# Shaping an antibody against nitrogen regulatory protein P-II

The antibody covers a patch of helical surface and an adjoining loop on nitrogen regulatory protein P-II from Methanomicrobiales. The helices mix charged and nonpolar side chains, while the loop offers an aromatic ring and exposed backbone.

Target sequence: MKKVEAFVRVEKINDVRNAMKAMGHGSMINYDIWYRGTSREINQYNIESLYDFMPKVKVEMVVEDEHVEEIINILCESAFTGNTGDGKIFIIPVEEAIRIQTRENGDMIL

Starting antibody Fv: VH: QVQLVQSGAEVKKPGSSVKVSCKASGGSLNLYFAHWVRQAPGQGLEWIGRILPVAGITNYNQKFKGRATITADKSTSTAYMELSSLRSEDTAVYYCARPSGKDFPILAYWGQGTLVTVSS VL: QIQLTQSPSSLSASVGDRVTITCSASSSDSNAYWYQQKPGKAPKAWIYYTDKLASGVPSRFSGSGSGTDYTLTISSLQPEDFATYYCQQIYNNLLTFGGGTKVEIK

Predicted starting complex, target first:
Amino acid sequence: MKKVEAFVRVEKINDVRNAMKAMGHGSMINYDIWYRGTSREINQYNIESLYDFMPKVKVEMVVEDEHVEEIINILCESAFTGNTGDGKIFIIPVEEAIRIQTRENGDMIL
Amino acid sequence: QVQLVQSGAEVKKPGSSVKVSCKASGGSLNLYFAHWVRQAPGQGLEWIGRILPVAGITNYNQKFKGRATITADKSTSTAYMELSSLRSEDTAVYYCARPSGKDFPILAYWGQGTLVTVSS
Amino acid sequence: QIQLTQSPSSLSASVGDRVTITCSASSSDSNAYWYQQKPGKAPKAWIYYTDKLASGVPSRFSGSGSGTDYTLTISSLQPEDFATYYCQQIYNNLLTFGGGTKVEIK
Repeated sequence: MKKVEAFVRVEKINDVRNAMKAMGHGSMINYDIWYRGTSREINQYNIESLYDFMPKVKVEMVVEDEHVEEIINILCESAFTGNTGDGKIFIIPVEEAIRIQTRENGDMIL
Repeated sequence: QVQLVQSGAEVKKPGSSVKVSCKASGGSLNLYFAHWVRQAPGQGLEWIGRILPVAGITNYNQKFKGRATITADKSTSTAYMELSSLRSEDTAVYYCARPSGKDFPILAYWGQGTLVTVSS
Repeated sequence: QIQLTQSPSSLSASVGDRVTITCSASSSDSNAYWYQQKPGKAPKAWIYYTDKLASGVPSRFSGSGSGTDYTLTISSLQPEDFATYYCQQIYNNLLTFGGGTKVEIK
């Protein structure tokens, strides 16, 4: 199993959410964050904000290995604008997932 | 191998509508934007719009907003482009296309094209 | 929606020549994507993300650029390279193609 962690544009979160729900991957976590990208991703308006940061939404989900590639494809399709600063996706191995109520573990709790 | 097969050539009168289909075989359209691009005789490529079938997300070239409608049928892996209020300058070959996933977002798979002739 | 200006609109060159095609965008902050098209055929994906060759594209092709200015270069022109080349960008969810550059044999 893998954790998929994506940083997407605020204006694209609804497209991402709707695409994930339509695929049956509706279980996900998102937060509003401030994100500092590379120098290409920073424009003069963000620099003038004193923190050199721009707003993003962090999206997290844990999925079975067999679904990772389709999740990446849909994140790219639904979150992409073509502009610098579209964000990034990180794929992180997950050692174990545990359901608190039952102590069940592994892919079955997803 | 993914193949995109489009509906046959059409001859239309000014003021009418046309609906072109694009069916995928050897793979699906549902998880990728299906794009529509046209090319008038002797002219360059012109993007019309796109749909992400799984979520129904669409984007249109402003030039075609109000005239073009892009839809999809997920169960048949088929995309459609309907263009209304046809004029002689709408005479073109209409292509559907989608990305490969690996080389995203470049359009790696193209249909054979559908010639639409608008006779005055 | 951005505008893309390709230059030149056509060129004549001999086999073995170095050929450079330019694409200028009205706005920055994107990559360029290139397609090859031969008469009567659908376009073929050629270069993506400014400088990456699509599968099966010969190494004599290269792409470069940043900001508003992008290039496609053929280091040594071959007979099969005579075609029309289109640049393309995506900006704010909208695709734009350049006007095309026709490469002809001299």

Numbering runs sequentially along each chain. The heavy chain meets the target's helices, including A22, I74 and E77, and the light chain follows the target loop from F80 to T84. Every structure and binding effect here is computed, not measured. Each variant edits the best design so far, called the template.

## Variant 1

Heavy-chain F33 packs against target E77, which heavy-chain P99 grazes, and light-chain N93 hydrogen-bonds to target K12 and T81. Do heavy-chain F33Y and P99G with light-chain N93S improve, impair or maintain binding?

Prediction: They likely impair it greatly. No reliable bound arrangement emerges, so contacts cannot explain the loss, and no single edit can be blamed.

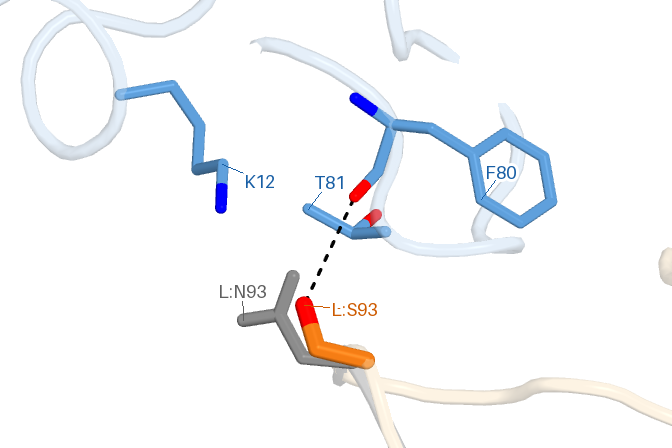
Light-chain N93S, old side chain gray and new orange, with target K12, F80 and T81 in blue. Here and below, any dashes link polar atoms that lie close in one sampled model; the text goes by what most predictions agree on, which may be fewer bonds.

## Variant 2

Heavy-chain G101 only brushes target N73. Is binding preserved, improved or reduced following G101P?

Prediction: Improved, and this becomes the template. Proline rests against N73, and heavy-chain L52 and V54 gain contact with target I74. The ring probably helps by adding surface and stiffening the loop.

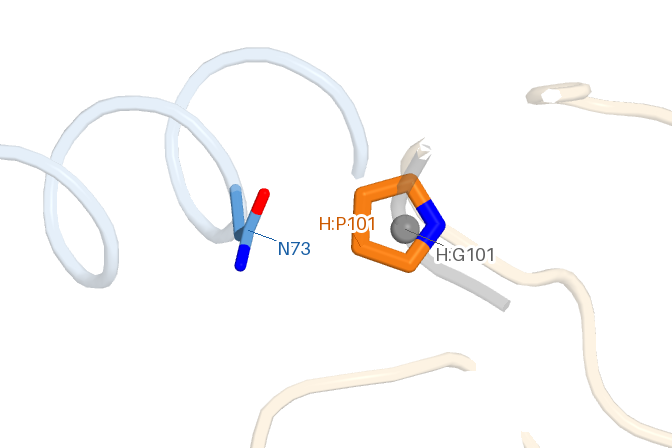
Heavy-chain G101P beside target N73.

## Variant 3

Heavy-chain F33 lies against target E77 and bonds to it through its own backbone. What does F33W do to binding?

Prediction: It impairs binding severely. The complex cannot be modelled with confidence; tryptophan may simply be too bulky here.

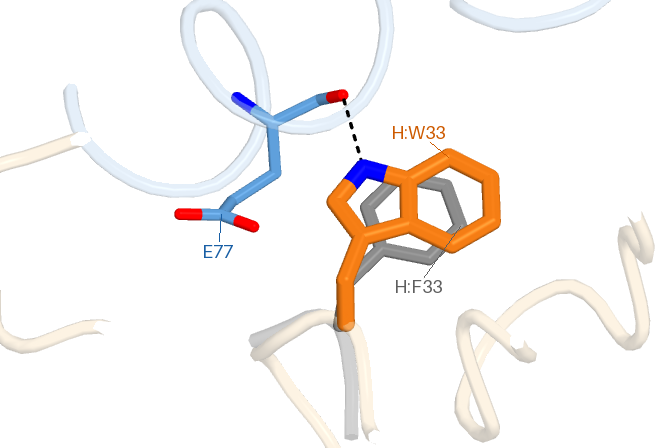
Heavy-chain F33W beside target E77.

## Variant 4

Heavy-chain F33 contacts target E77, light-chain N31 has no steady partner, and light-chain N93 bonds to target K12 and T81. What do F33S, N31D and N93S do to the interaction?

Prediction: They tighten it, and all three enter the template. S33 bonds to E77 through side chain and backbone, and heavy-chain R50 gains a salt bridge to that glutamate. D31 grazes target G82, while S93 keeps both partners and adds a bond to the backbone of target F80. Polar partners plausibly suit E77 better than a phenyl ring does, though no edit is tested alone.

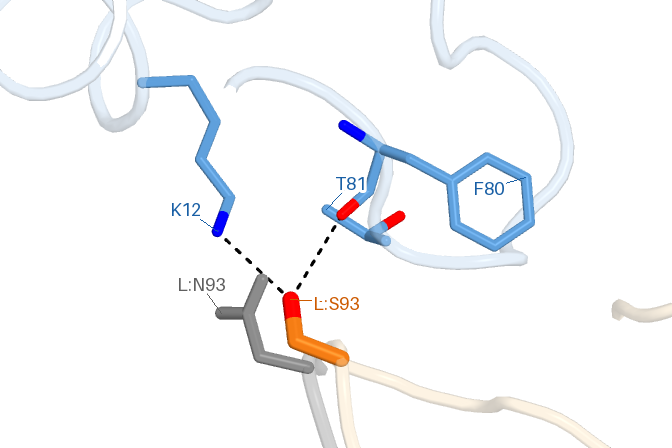
Light-chain N93S with target K12, F80 and T81.

## Variant 5

Heavy-chain P99 grazes target E77, heavy-chain D103 makes no lasting contact, and light-chain I90 rests on target F80 and G82. Would you expect P99S, D103P and I90T to improve, impair or maintain binding?

Prediction: They likely impair it. S99 bonds to E77, P103 remains unengaged, and T90 keeps the same neighbors. Smaller, more polar threonine may cover F80 less well, but the contacts alone do not show why.

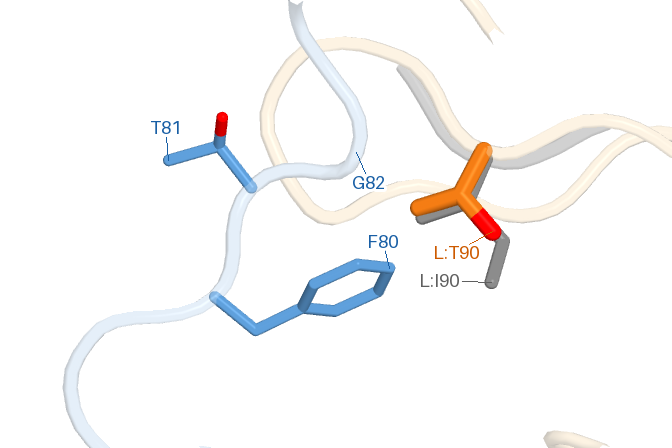
Light-chain I90T with target F80, T81 and G82.

## Variant 6

Light-chain Y91 leans on target N83. Is binding preserved, improved or reduced following Y91D?

Prediction: Preserved, and the template stays. D91 hydrogen-bonds to N83 while light-chain N92 loses its side-chain bond there, apparently an even trade.

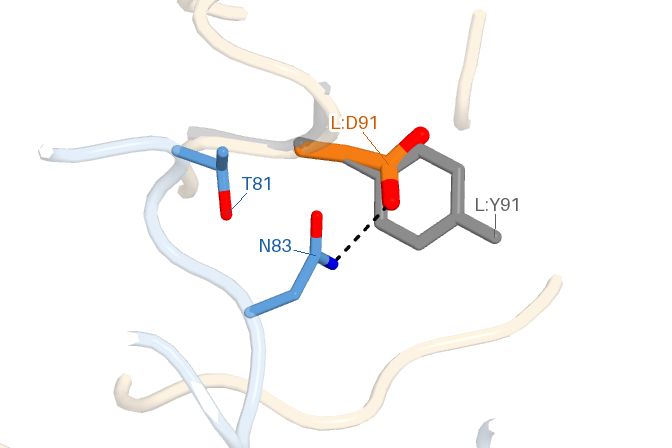
Light-chain Y91D with target T81 and N83.

## Variant 7

Light-chain D29 touches target N83 and pairs backbones with target T84. What does D29N do to binding?

Prediction: It leaves binding essentially unchanged and is not kept. N29 bonds to target Q44, and its backbone still bonds to T84, suggesting that the negative charge is dispensable.

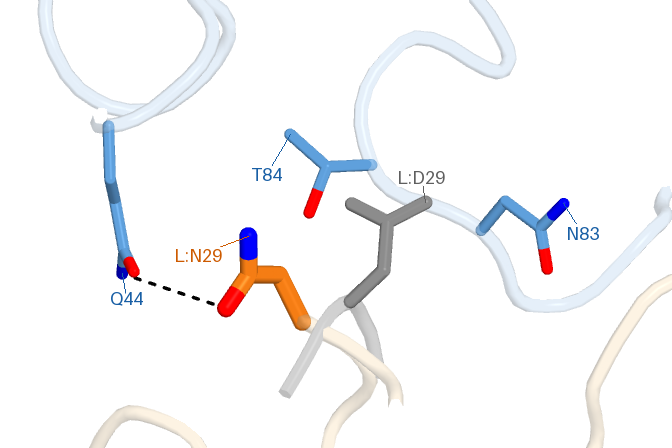
Light-chain D29N with target Q44, N83 and T84.

## Variant 8

Heavy-chain S33 bonds to target E77, heavy-chain P99 brushes it, and light-chain S93 bonds to target K12, F80 and T81. What do S33N, P99N and S93L do to the interaction?

Prediction: They loosen it greatly. Both asparagines bond to E77, but heavy-chain R50 loses its salt bridge and sits near the similarly charged K12. L93 packs against the loop but gives up the bonds to K12 and F80. These losses probably outweigh the new contacts.

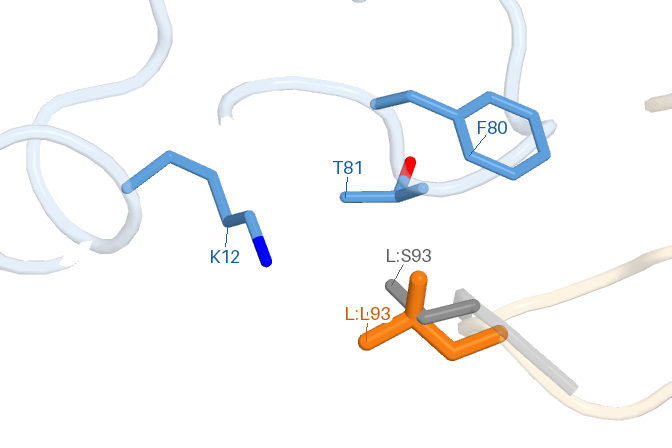
Light-chain S93L with target K12, F80 and T81.

## Variant 9

Heavy-chain R50 forms a salt bridge with target E77, heavy-chain P99 grazes E77, and light-chain Y33 skims target F80. Do R50N, P99T and Y33I improve, impair or maintain binding?

Prediction: They likely maintain it, so the template stands. N50 and I33 make no steady contact, while T99 bonds to E77. That bond may offset the lost salt bridge, or the bridge may matter less than it appears to.

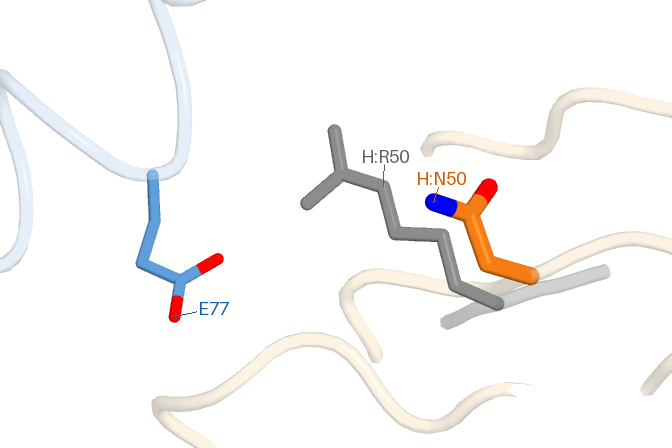
Heavy-chain R50N with target E77.

## Variant 10

Heavy-chain P99 scarcely reaches target E77. Is binding preserved, improved or reduced following P99S alone?

Prediction: Preserved, with no change of template. Serine gains a hydrogen bond to E77, which perhaps only repays the cost of displacing water.

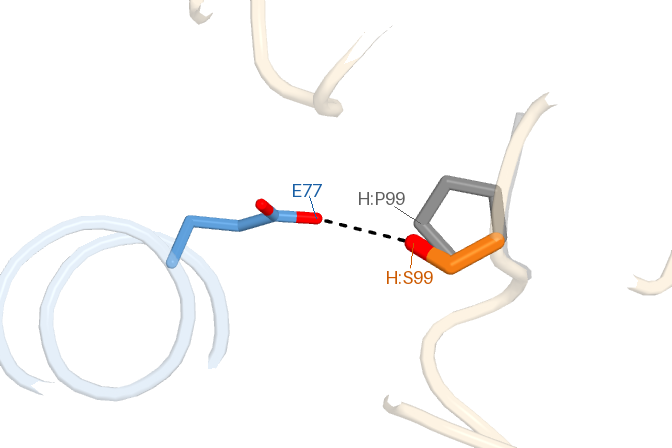
Heavy-chain P99S beside target E77.

## Variant 11

Heavy-chain Y32 rests on target N73, heavy-chain L52 on target E77, and heavy-chain I57 on target D15 and S78. What do Y32L, L52R and I57Y do to binding?

Prediction: They impair it severely. L32 touches N73 and E77, Y57 bonds to target N18, and R52 bonds to the E77 backbone but lies near target K12. Heavy-chain L31 loses its contacts with target N73 and I74. Charge repulsion and disturbed packing may both contribute.

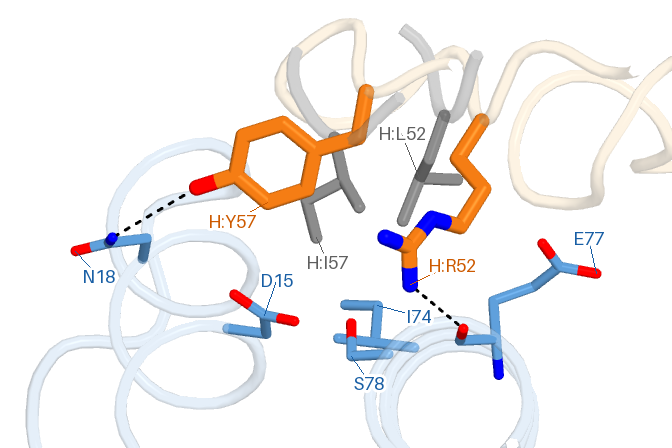
Heavy-chain L52R and I57Y with target D15, N18, I74, E77 and S78.

## Variant 12

Heavy-chain A108 has no regular contact with the target. What does A108S do to the interaction?

Prediction: Nothing notable; the interaction holds and the template stays. Serine also finds no partner, presumably because it lies too far away.

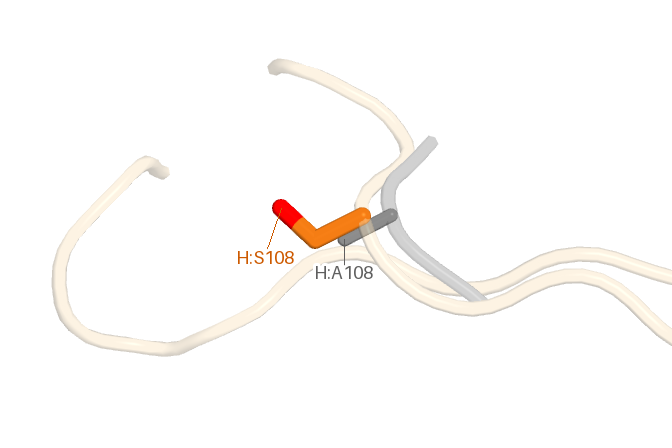
Heavy-chain A108S, with no target residue near enough to draw.

## Variant 13

Heavy-chain D103 lacks a steady target partner. Does D103P alone improve, impair or maintain binding?

Prediction: It likely maintains it, and the edit is set aside. Proline is equally unengaged. Target N73 trades a bond with heavy-chain L31 for one with heavy-chain Y32, suggesting a minor rearrangement.

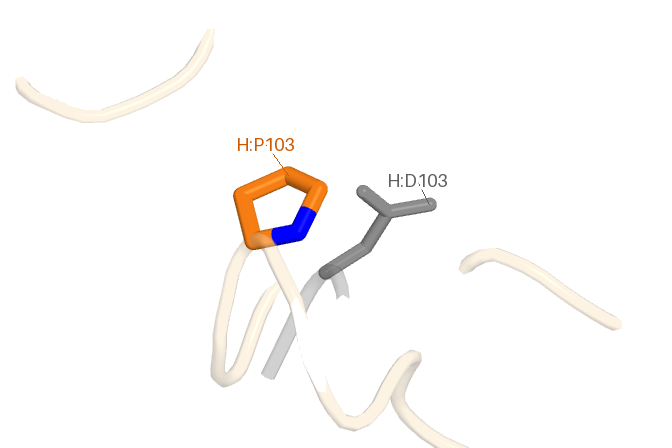
Heavy-chain D103P, with no target residue near enough to draw.

## Variant 14

Heavy-chain P99 and P101 lightly touch target E77 and N73, respectively, and light-chain Y91 rests on target N83. Is binding preserved, improved or reduced following P99G, P101S and Y91D?

Prediction: Greatly reduced. G99 loses contact, S101 still grazes N73, and D91 bonds to N83. Heavy-chain F104 and P105 both come off target F80. Since Y91D is neutral alone, removing two prolines plausibly slackens the loop that positions them.

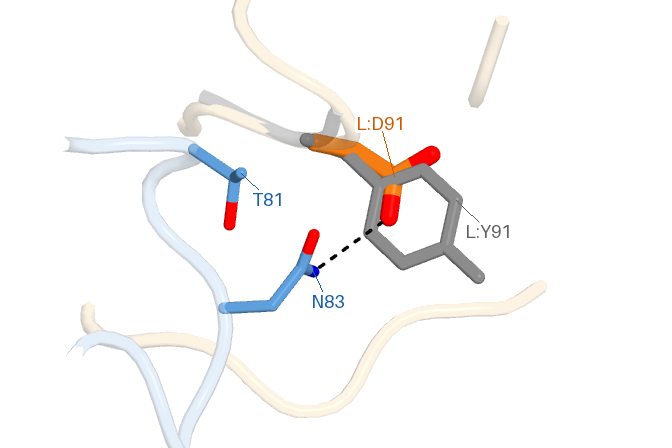
Light-chain Y91D with target T81 and N83.

## Variant 15

Heavy-chain P99 grazes target E77, heavy-chain D103 is unengaged, and light-chain Y91 leans on target N83. What do P99S, D103P and Y91D together do to binding?

Prediction: They enhance it, giving a new template. S99 bonds to E77 and D91 to N83, while P103 still has no partner. Each edit is neutral alone, so small benefits may accumulate, though the contacts do not reveal how. Variant 5 shares both heavy-chain edits, which points to light-chain I90T as its likely liability.

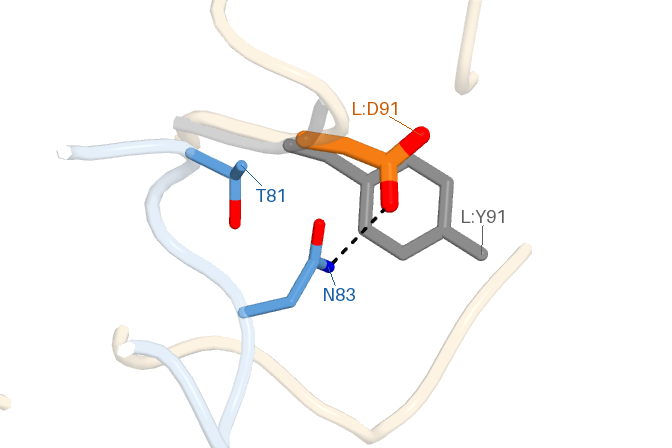
Light-chain Y91D beside target T81 and N83.

## Variant 16

Heavy-chain L31 contacts target N73 and I74, heavy-chain V54 touches target A22, and light-chain S30 bonds to the backbone of target G82. What do L31Y, V54Y and S30K do to the interaction?

Prediction: They loosen it. Y31 bonds to target E70 and Y54 to the backbone of target A22 and M23, but the bonds to N73 and G82 disappear. The larger side chains may cost more in fit than they add in contact.

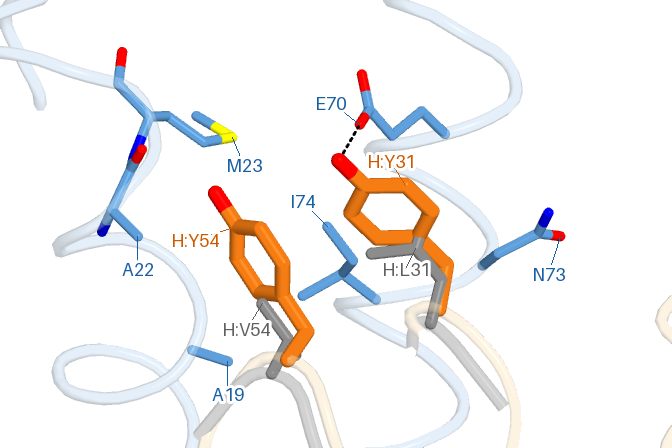
Heavy-chain L31Y and V54Y with target A19, A22, M23, E70, N73 and I74.

## Variant 17

Light-chain D91 hydrogen-bonds to target N83. Does D91E improve, impair or maintain binding?

Prediction: It likely maintains it, and aspartate stays. Glutamate only brushes target T81 and N83, but light-chain N92 regains its side-chain bond to N83, which may compensate.

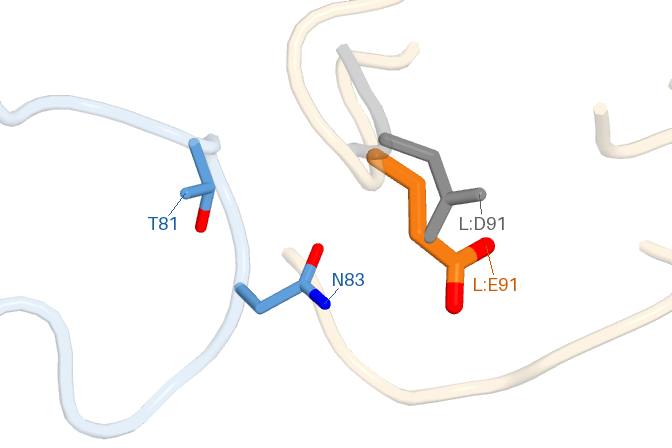
Light-chain D91E with target T81 and N83.

## What the target wants

The best design is variant 15, carrying heavy-chain F33S, P99S, G101P and D103P with light-chain N31D, Y91D and N93S. It is predicted to bind far better than the start, with moderate confidence in the modelled interface.

Final antibody Fv: VH: QVQLVQSGAEVKKPGSSVKVSCKASGGSLNLYSAHWVRQAPGQGLEWIGRILPVAGITNYNQKFKGRATITADKSTSTAYMELSSLRSEDTAVYYCARSSPKPFPILAYWGQGTLVTVSS VL: QIQLTQSPSSLSASVGDRVTITCSASSSDSDAYWYQQKPGKAPKAWIYYTDKLASGVPSRFSGSGSGTDYTLTISSLQPEDFATYYCQQIDNSLLTFGGGTKVEIK

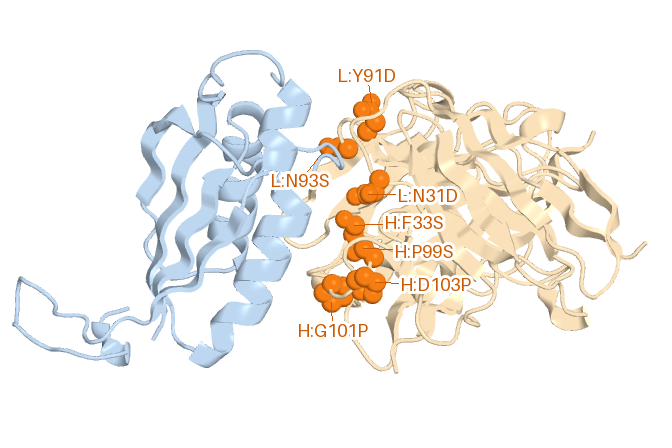
The final complex, target pale blue and binder pale orange, with side chains that differ from the start as orange spheres.

Around target E77, the predictions favor small polar side chains at heavy-chain 33 and 99, accompanied by a salt bridge from heavy-chain R50 that appears replaceable. Modest aliphatic side chains at heavy-chain 31, 52, 54 and 57 cover the helices. Target F80 prefers nonpolar company from heavy-chain F104 and P105 and light-chain I90, with heavy-chain P101 probably steadying its own loop. Along target T81 to T84, the favored arrangement combines backbone pairing from light-chain 29, 92 and 93 with short polar side chains at light-chain 30, 91 and 93.

The predictions argue most directly against tryptophan at heavy-chain 33. Combined edits also cast doubt on glycine at heavy-chain 99, positive charge near target K12, threonine at light-chain 90, and bulky replacements for the light-chain serines at 30 and 93. They favor new hydrogen bonds that leave the existing packing and loop shape intact.